# Fitting a minibinder to a bacterial N-acetyltransferase

A surface that mixes acidic, basic and hydrophobic side chains poses a difficult chemical problem, because a binder must displace water from it while compensating the polar groups it buries. Such a surface, on bacterial [ribosomal protein bS18]-alanine N-acetyltransferase, was the target of an 85-residue minibinder.

Target sequence: MMRFEGLSIKKMDVHDLDEVLKMESSSSVPWSKKMFIEEMQNPLAHCFVINMKEGPGGRVIGFICFRNVGEESELLKICVHPQYRQKGIGKRLMRFYTEFCKSKKIKAFYLEVDASNRAAVHLYQSFSYEPLAIRKKFYHGRSDALLMVRKA

Starting binder sequence: MKVFPSFGQDPELRNLFQKVWPEVAKVIEELPISEELRNKLIQEGQRHGYRGLFILDSELEENPESANEKIDQVIEAVLELKKKL

Predicted structure:
Amino acid sequence: MMRFEGLSIKKMDVHDLDEVLKMESSSSVPWSKKMFIEEMQNPLAHCFVINMKEGPGGRVIGFICFRNVGEESELLKICVHPQYRQKGIGKRLMRFYTEFCKSKKIKAFYLEVDASNRAAVHLYQSFSYEPLAIRKKFYHGRSDALLMVRKA
Amino acid sequence: MKVFPSFGQDPELRNLFQKVWPEVAKVIEELPISEELRNKLIQEGQRHGYRGLFILDSELEENPESANEKIDQVIEAVLELKKKL
């Protein structure tokens, strides 16, 4: 795994959104700018970016958005810039997320992922997520949705 | 990659599911399902409406078509409410 010097994770702000939206445009359920702004204003929601220090202001190379309610967390989005994929950035974001939530006494983590997204599924499995349920879209779609859970 | 929409990644739909969950729960009480499944659905849905619907859809995939019609009606009703947002 290649490590990048000068990586930092910070709370997402409106100045990050142009770069976030470019990454988000390839998502199967893309969020609009308005949706990111509203999520950042939700007190239960947490949105962070990972920056590479490169020139003035750095460069956003990934982001993560999740909601914490009680002792449970729901991961809604995790995205890595295409040019920085398979370089450990997704794992770095997941490590940050799980450490952040451990300090908040989260006991269960949930997410939904397209089962055909093997890279994402493998990433979550490496963080001890297990399948909880699957939605078959056999008659109305071509890919399944996987609900995964990590306890403790 | 373009796939069919997933409810789990739409924050507005997640918010709507939580808001409408009490009416969904009334439908679940009338479904011809086991008491064990009904209790699981009510418990999970009261905590997170999206999870309740996800689990219901997953379990009913294996059930008779008539059970799926009732959940399809609920999903359609939720999607109609989303159009008003």

All structures and binding effects were computed and would need confirming by experiment. Each variant carried mutations in the binder and was compared with the reference, the best design up to that point. The starting design had no reliable pose on the target, so none of its residues could be assigned contacts.

## p.Phe4His

The first variant replaced loop residue Phe4 with a smaller, more polar ring. Swapping in p.Phe4His was predicted to leave an about equally good binder. The pose remained uncertain, and the starting design stayed the reference.

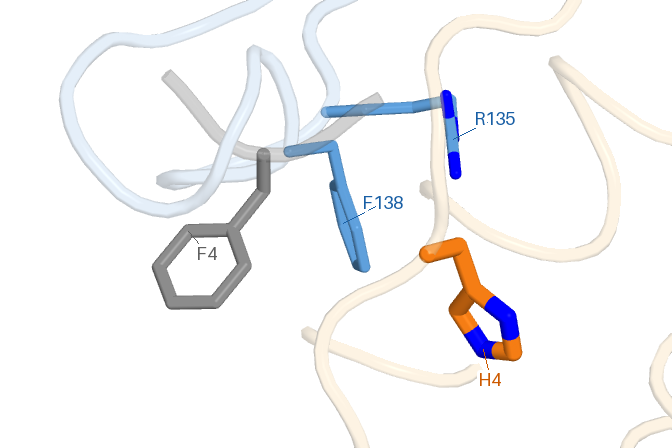
The p.Phe4His site with target Arg135 and Phe138, the old binder laid onto the new pose, showing the old side chain in gray, the new in orange and target residues in blue. These views use one predicted model apiece and draw its polar contacts as dashes; only those that persist from model to model count as bonds in the text.

## p.Ser58Asn

In helix 3, the small hydroxyl side chain of Ser58 became a larger amide. When the binder carried p.Ser58Asn, its predicted affinity fell. No dependable contacts emerged to explain the loss.

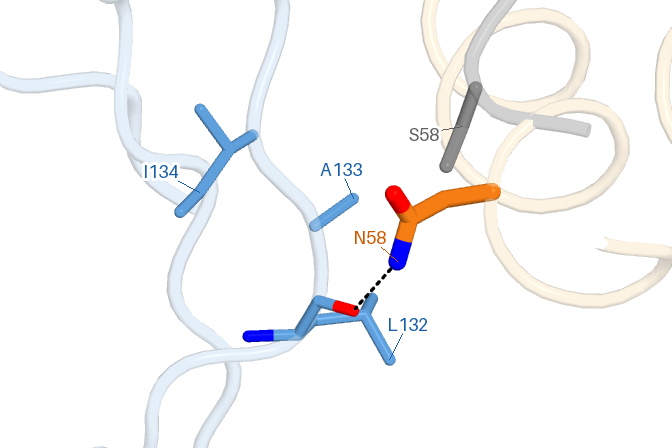
The p.Ser58Asn site with target Leu132, Ala133 and Ile134, the old binder laid onto the new pose.

## p.Ser58Lys

The same serine was exchanged for a long, positively charged lysine. Next to the reference, the p.Ser58Lys variant was predicted to bind worse. Its placement was unresolved, although both results suggested a preference for a small residue here.

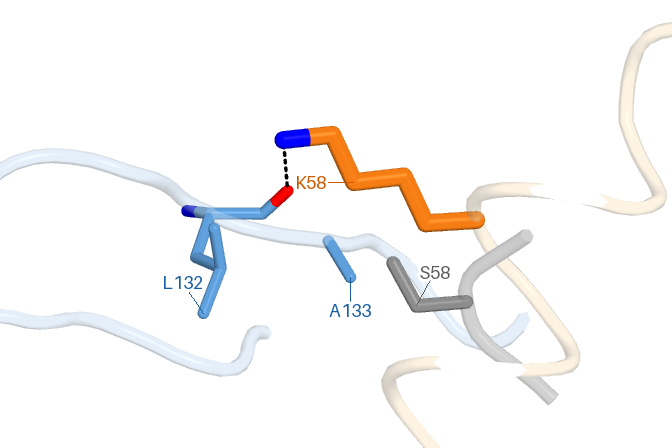
The p.Ser58Lys site with target Leu132 and Ala133, the old binder laid onto the new pose.

## p.Gln9Gly and p.Arg14Lys

Loop residue Gln9 lost its side chain, while Arg14 in helix 1 became lysine, keeping its charge. For this pair, the direction of predicted binding was downward. Greater loop flexibility or loss of the guanidinium group might have contributed, but the two could not be separated.

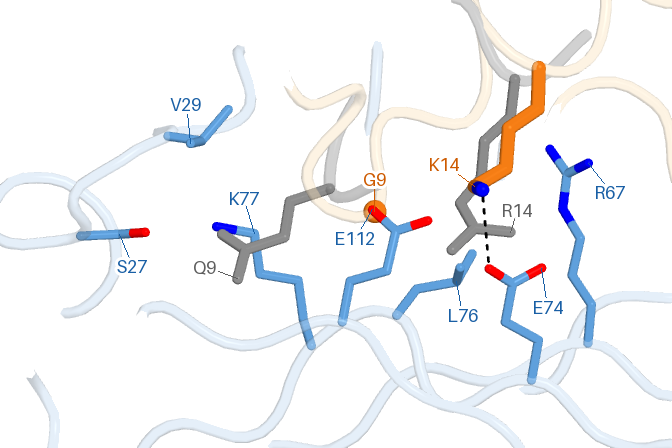
The p.Gln9Gly and p.Arg14Lys sites with target Val29, Glu74, Leu76 and Glu112.

## p.Ser6Phe and p.Gln9Ser

Within the N-terminal loop, Ser6 became bulky and aromatic, and Gln9 was shortened. Introducing both mutations gave looser predicted binding. No trustworthy pose explained this, and although Gln9 had now been trimmed twice, it had never changed alone.

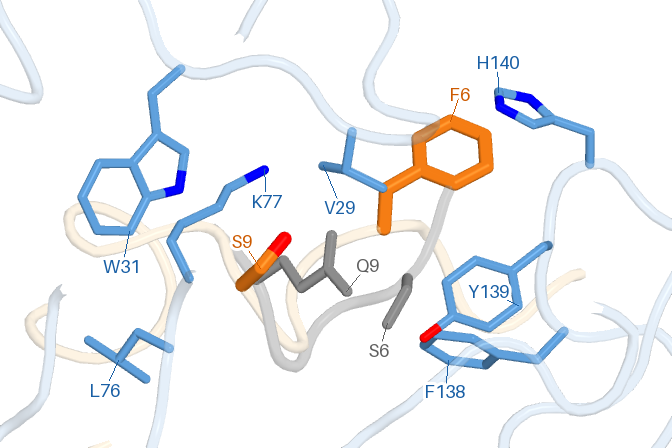
The p.Ser6Phe and p.Gln9Ser sites with target Val29, Trp31, Phe138 and Tyr139.

## p.Phe54Ile

Phe54 in helix 3 exchanged its flat ring for a branched aliphatic group. Swapping in p.Phe54Ile was predicted to leave a weaker binder. Contacts could not be assigned, but hydrophobicity alone was apparently insufficient at this position.

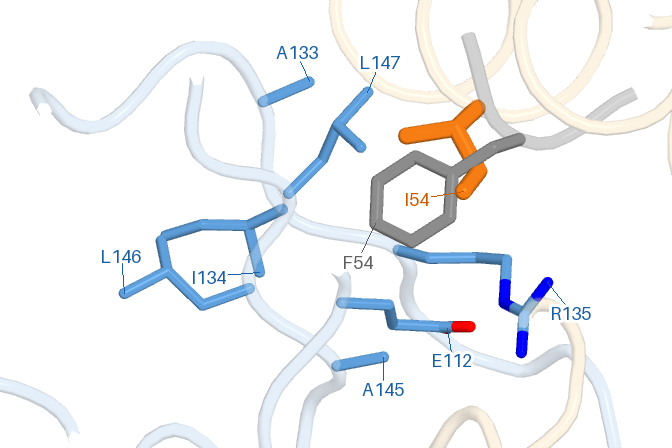
The p.Phe54Ile site with target Glu112, Ala133, Arg135 and Leu147.

## p.Phe4Tyr and p.Lys83Ala

Loop residue Phe4 gained a hydroxyl group, and Lys83 in helix 4 was cut back to alanine. With both mutations present, computed affinity fell. The binding geometry stayed uncertain, and neither change could be singled out.

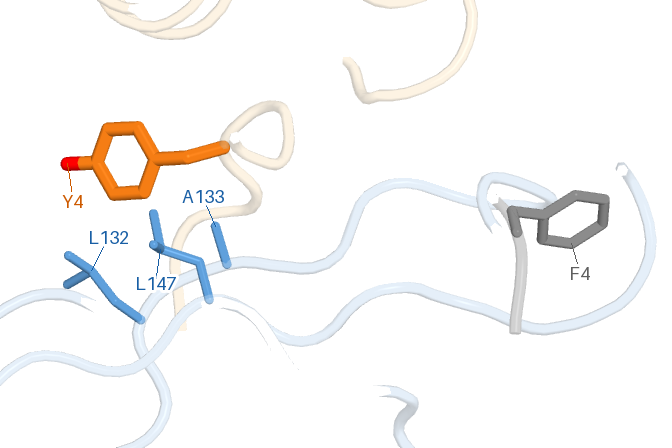
The p.Phe4Tyr site with target Leu132, Ala133 and Leu147, the old binder laid onto the new pose.

## p.Arg47Glu

This mutation reversed the charge of Arg47 in helix 2. Compared with the reference, still the starting design, the variant was predicted to bind worse. Repulsion from an acidic part of the target was plausible, though no reliable pose established it.

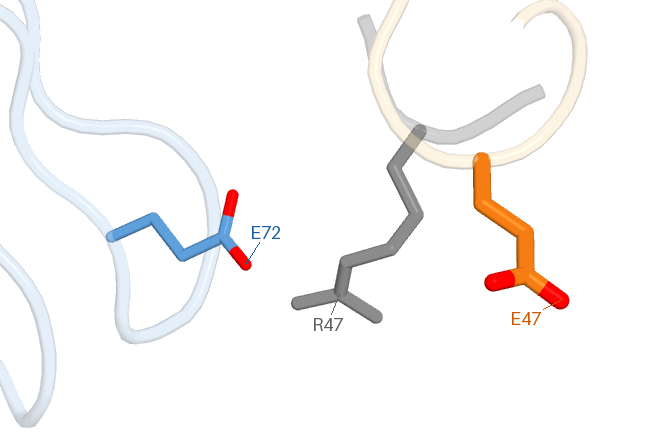
The p.Arg47Glu site with target Glu72.

## p.His48Ala

His48, in the loop between helices 2 and 3, had its side chain reduced to a methyl group. For p.His48Ala, the direction of predicted binding was upward, and the variant became the reference.

The binder now adopted a defined pose, in which Ala48 only grazed target Glu74. So slight a contact was unlikely to account for the gain. Removing the imidazole may instead have let neighbouring binder residues approach the target's acidic strand.

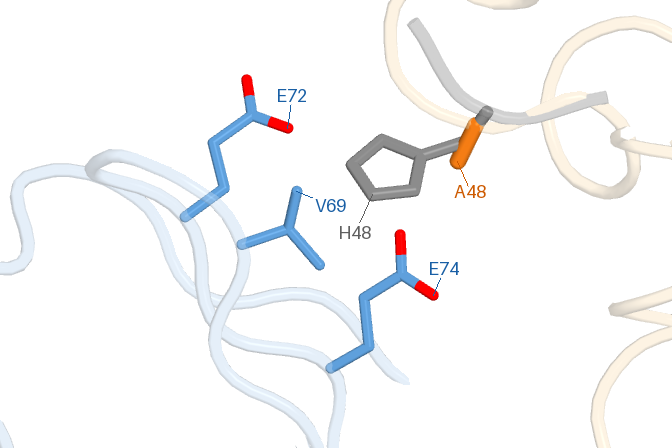
The p.His48Ala site with target Val69, Glu72 and Glu74.

## p.Gly8His and p.Asp10Leu

Two loop residues changed together: Gly8, whose backbone hydrogen-bonded to target Glu112, and Asp10, which brushed target Val29 and Met35. Introducing the pair gave far looser predicted binding, and the defined pose disappeared. Histidine may have disturbed a backbone shape suited to glycine, or leucine may have been a poor substitute for a carboxylate; neither was tested alone.

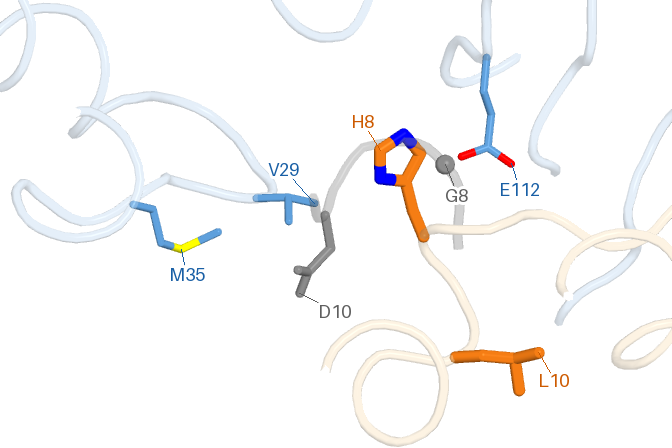
The p.Gly8His and p.Asp10Leu sites with target Val29, Met35 and Glu112.

## p.Ser58Phe

Phenylalanine replaced Ser58, which in the reference hydrogen-bonded from helix 3 to the backbone of target Ile134. The swap was predicted to leave a much weaker binder, with no settled placement. Phenylalanine had no hydroxyl to make that bond and, like asparagine and lysine, was larger than serine. All three results were consistent with a need for a small polar group close to the target backbone.

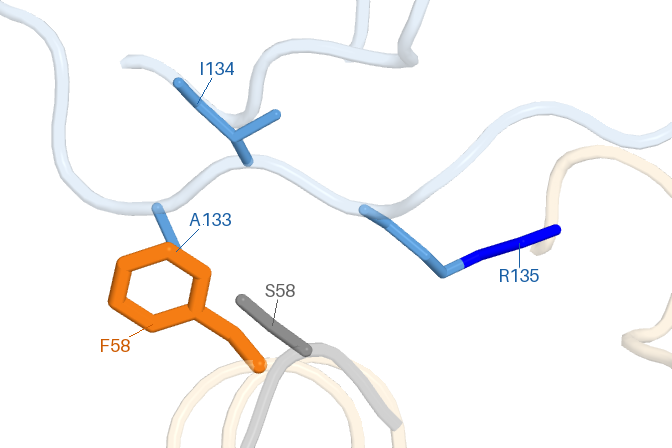
The p.Ser58Phe site with target Ala133, Ile134 and Arg135.

## p.Glu44Ile

Glu44 in helix 2, in marginal contact with target Tyr110, became a hydrophobic, β-branched isoleucine. When the binder carried p.Glu44Ile, its predicted affinity fell sharply and its pose became unreliable. The original contact did not explain so large an effect, which might have arisen within the binder's own fold.

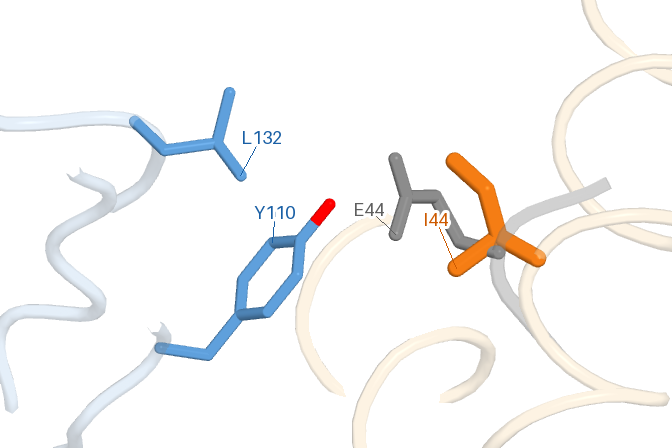
The p.Glu44Ile site with target Tyr110 and Leu132.

## p.Val3Arg and p.Phe17Leu

Loop residue Val3, which rested against target His140, became arginine, while Phe17 in helix 1, which had no persistent target contact, became leucine. Next to the reference, this variant was predicted to bind far better, and both mutations were carried forward with p.His48Ala.

Arg3 hydrogen-bonded to the backbone of target Lys136, despite lying near the like charge of target Arg135. Contacts also shifted along the loop. Binder Phe4 now lay against target Arg135, binder Ser6 against target Phe138, and binder Gln9 against target Glu112. In exchange, the backbones of binder Pro5 and Gly8 lost their hydrogen bonds to target Arg135 and Glu112, respectively, and Gln9 lost its bond to the Glu112 backbone.

Arginine's reach may have anchored the loop in a better position, or Leu17 may have adjusted the binder's internal packing. The gain could be credited only to the pair.

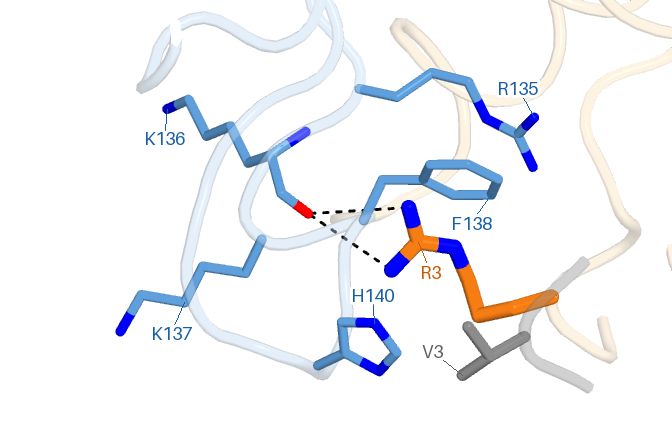
The p.Val3Arg site with target Arg135, Lys136, Phe138 and His140.

## p.Tyr50Phe and p.Arg51Phe

Two neighbours in helix 3 became phenylalanine. Tyr50 had lain against target Glu74 and Leu147, while Arg51 had formed salt bridges with target Glu72 and Glu74 and contacted target Tyr110 and Leu147. The direction of predicted binding was steeply downward, and no dependable pose remained. Loss of the salt bridges was a likely cause, although the missing tyrosine hydroxyl could also have mattered.

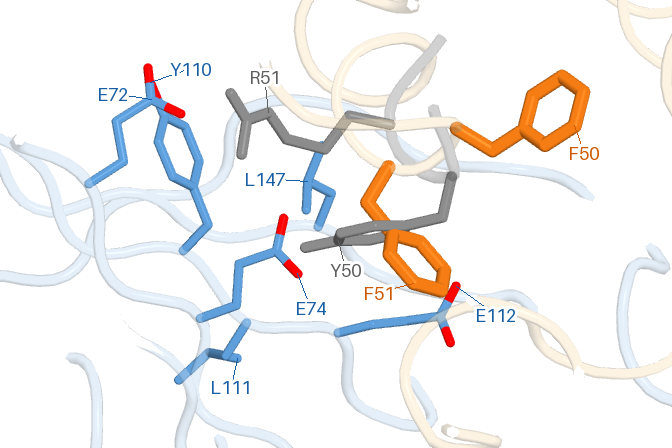
The p.Tyr50Phe and p.Arg51Phe sites with target Glu72, Glu74, Tyr110 and Leu147.

## p.Arg51Met

Here Arg51, the partner of target Glu72 and Glu74, was changed alone to flexible, uncharged methionine. Introducing p.Arg51Met gave far looser predicted binding and left the pose undefined. Methionine could in principle mimic arginine's aliphatic stem against target Tyr110 and Leu147, so the result pointed to the importance of the charged tip.

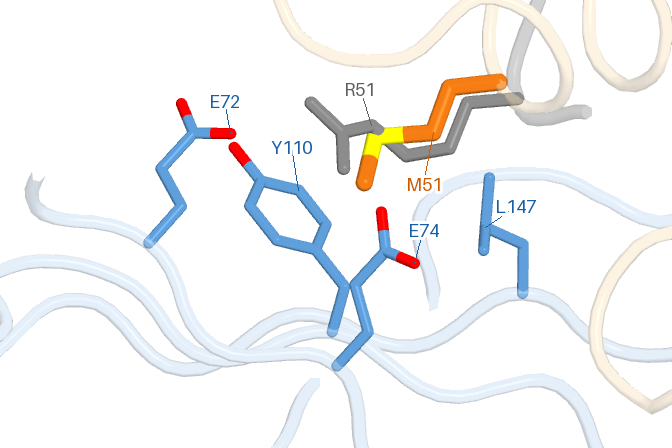
The p.Arg51Met site with target Glu72, Glu74, Tyr110 and Leu147.

## p.Arg51Trp

Tryptophan placed a broad ring and a hydrogen-bond donor where Arg51 had bridged the two target glutamates. Swapping in p.Arg51Trp was predicted to leave a far weaker binder, whose contacts could not be resolved. Every replacement tried here was neutral, suggesting that hydrophobic surface could not stand in for charge pairing.

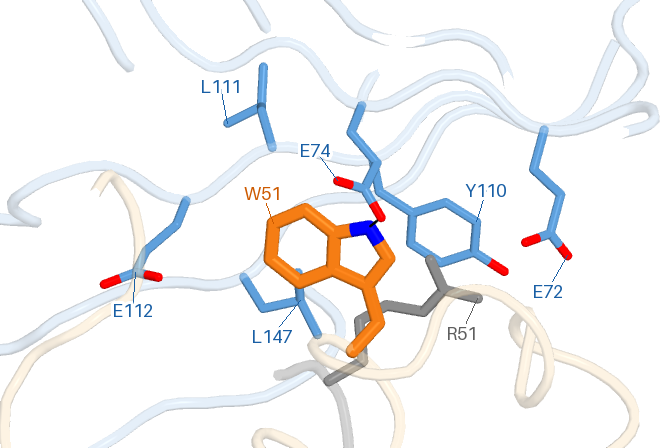
The p.Arg51Trp site with target Glu72, Glu74, Tyr110 and Leu147.

## The resulting design and the target's preferences

The best design combined p.Val3Arg, p.Phe17Leu and p.His48Ala. It had a confidently modelled interface and was predicted to bind far better than the starting design.

Final binder sequence: MKRFPSFGQDPELRNLLQKVWPEVAKVIEELPISEELRNKLIQEGQRAGYRGLFILDSELEENPESANEKIDQVIEAVLELKKKL

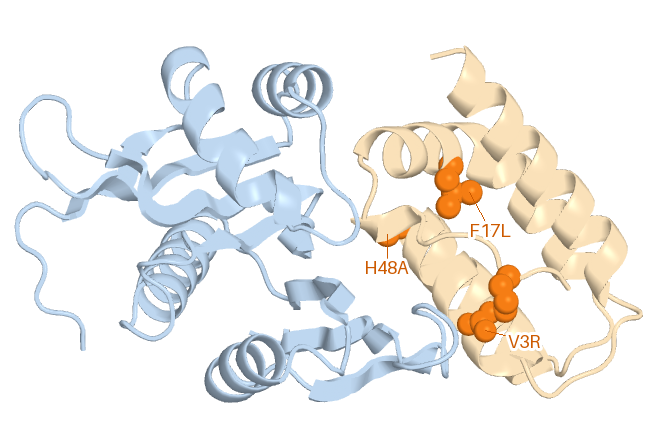
The whole final complex, with the target in pale blue, the binder in pale orange and the side chains that differ from the start as orange spheres.

The predictions favored positive side chains facing the target's acidic strand. Binder Arg51 paired with both Glu72 and Glu74, Arg47 with Glu72, and Arg14 with Glu74. They also favored aromatic packing from helix 3, where Phe54 lay among target Glu112, Ala133 to Arg135 and Ala145 to Leu147, and Tyr50 also met Leu147. Small residues suited two nearby binder positions: alanine at 48, and serine at 58, bonded to the target backbone.

The binder's N-terminal region extended the interface, with hydrogen bonds from Ser6, Gln9 and Asn15 to target Glu112, Tyr139 and Arg67, respectively. Arg3 and Leu17 were favored as a pair. The predictions argued against neutralising Arg51, reversing the charge of Arg47, enlarging Ser58, or placing isoleucine at position 44 or 54. Less specifically, since those mutations came in pairs, they favored keeping the small or polar loop residues at positions 6, 8, 9 and 10.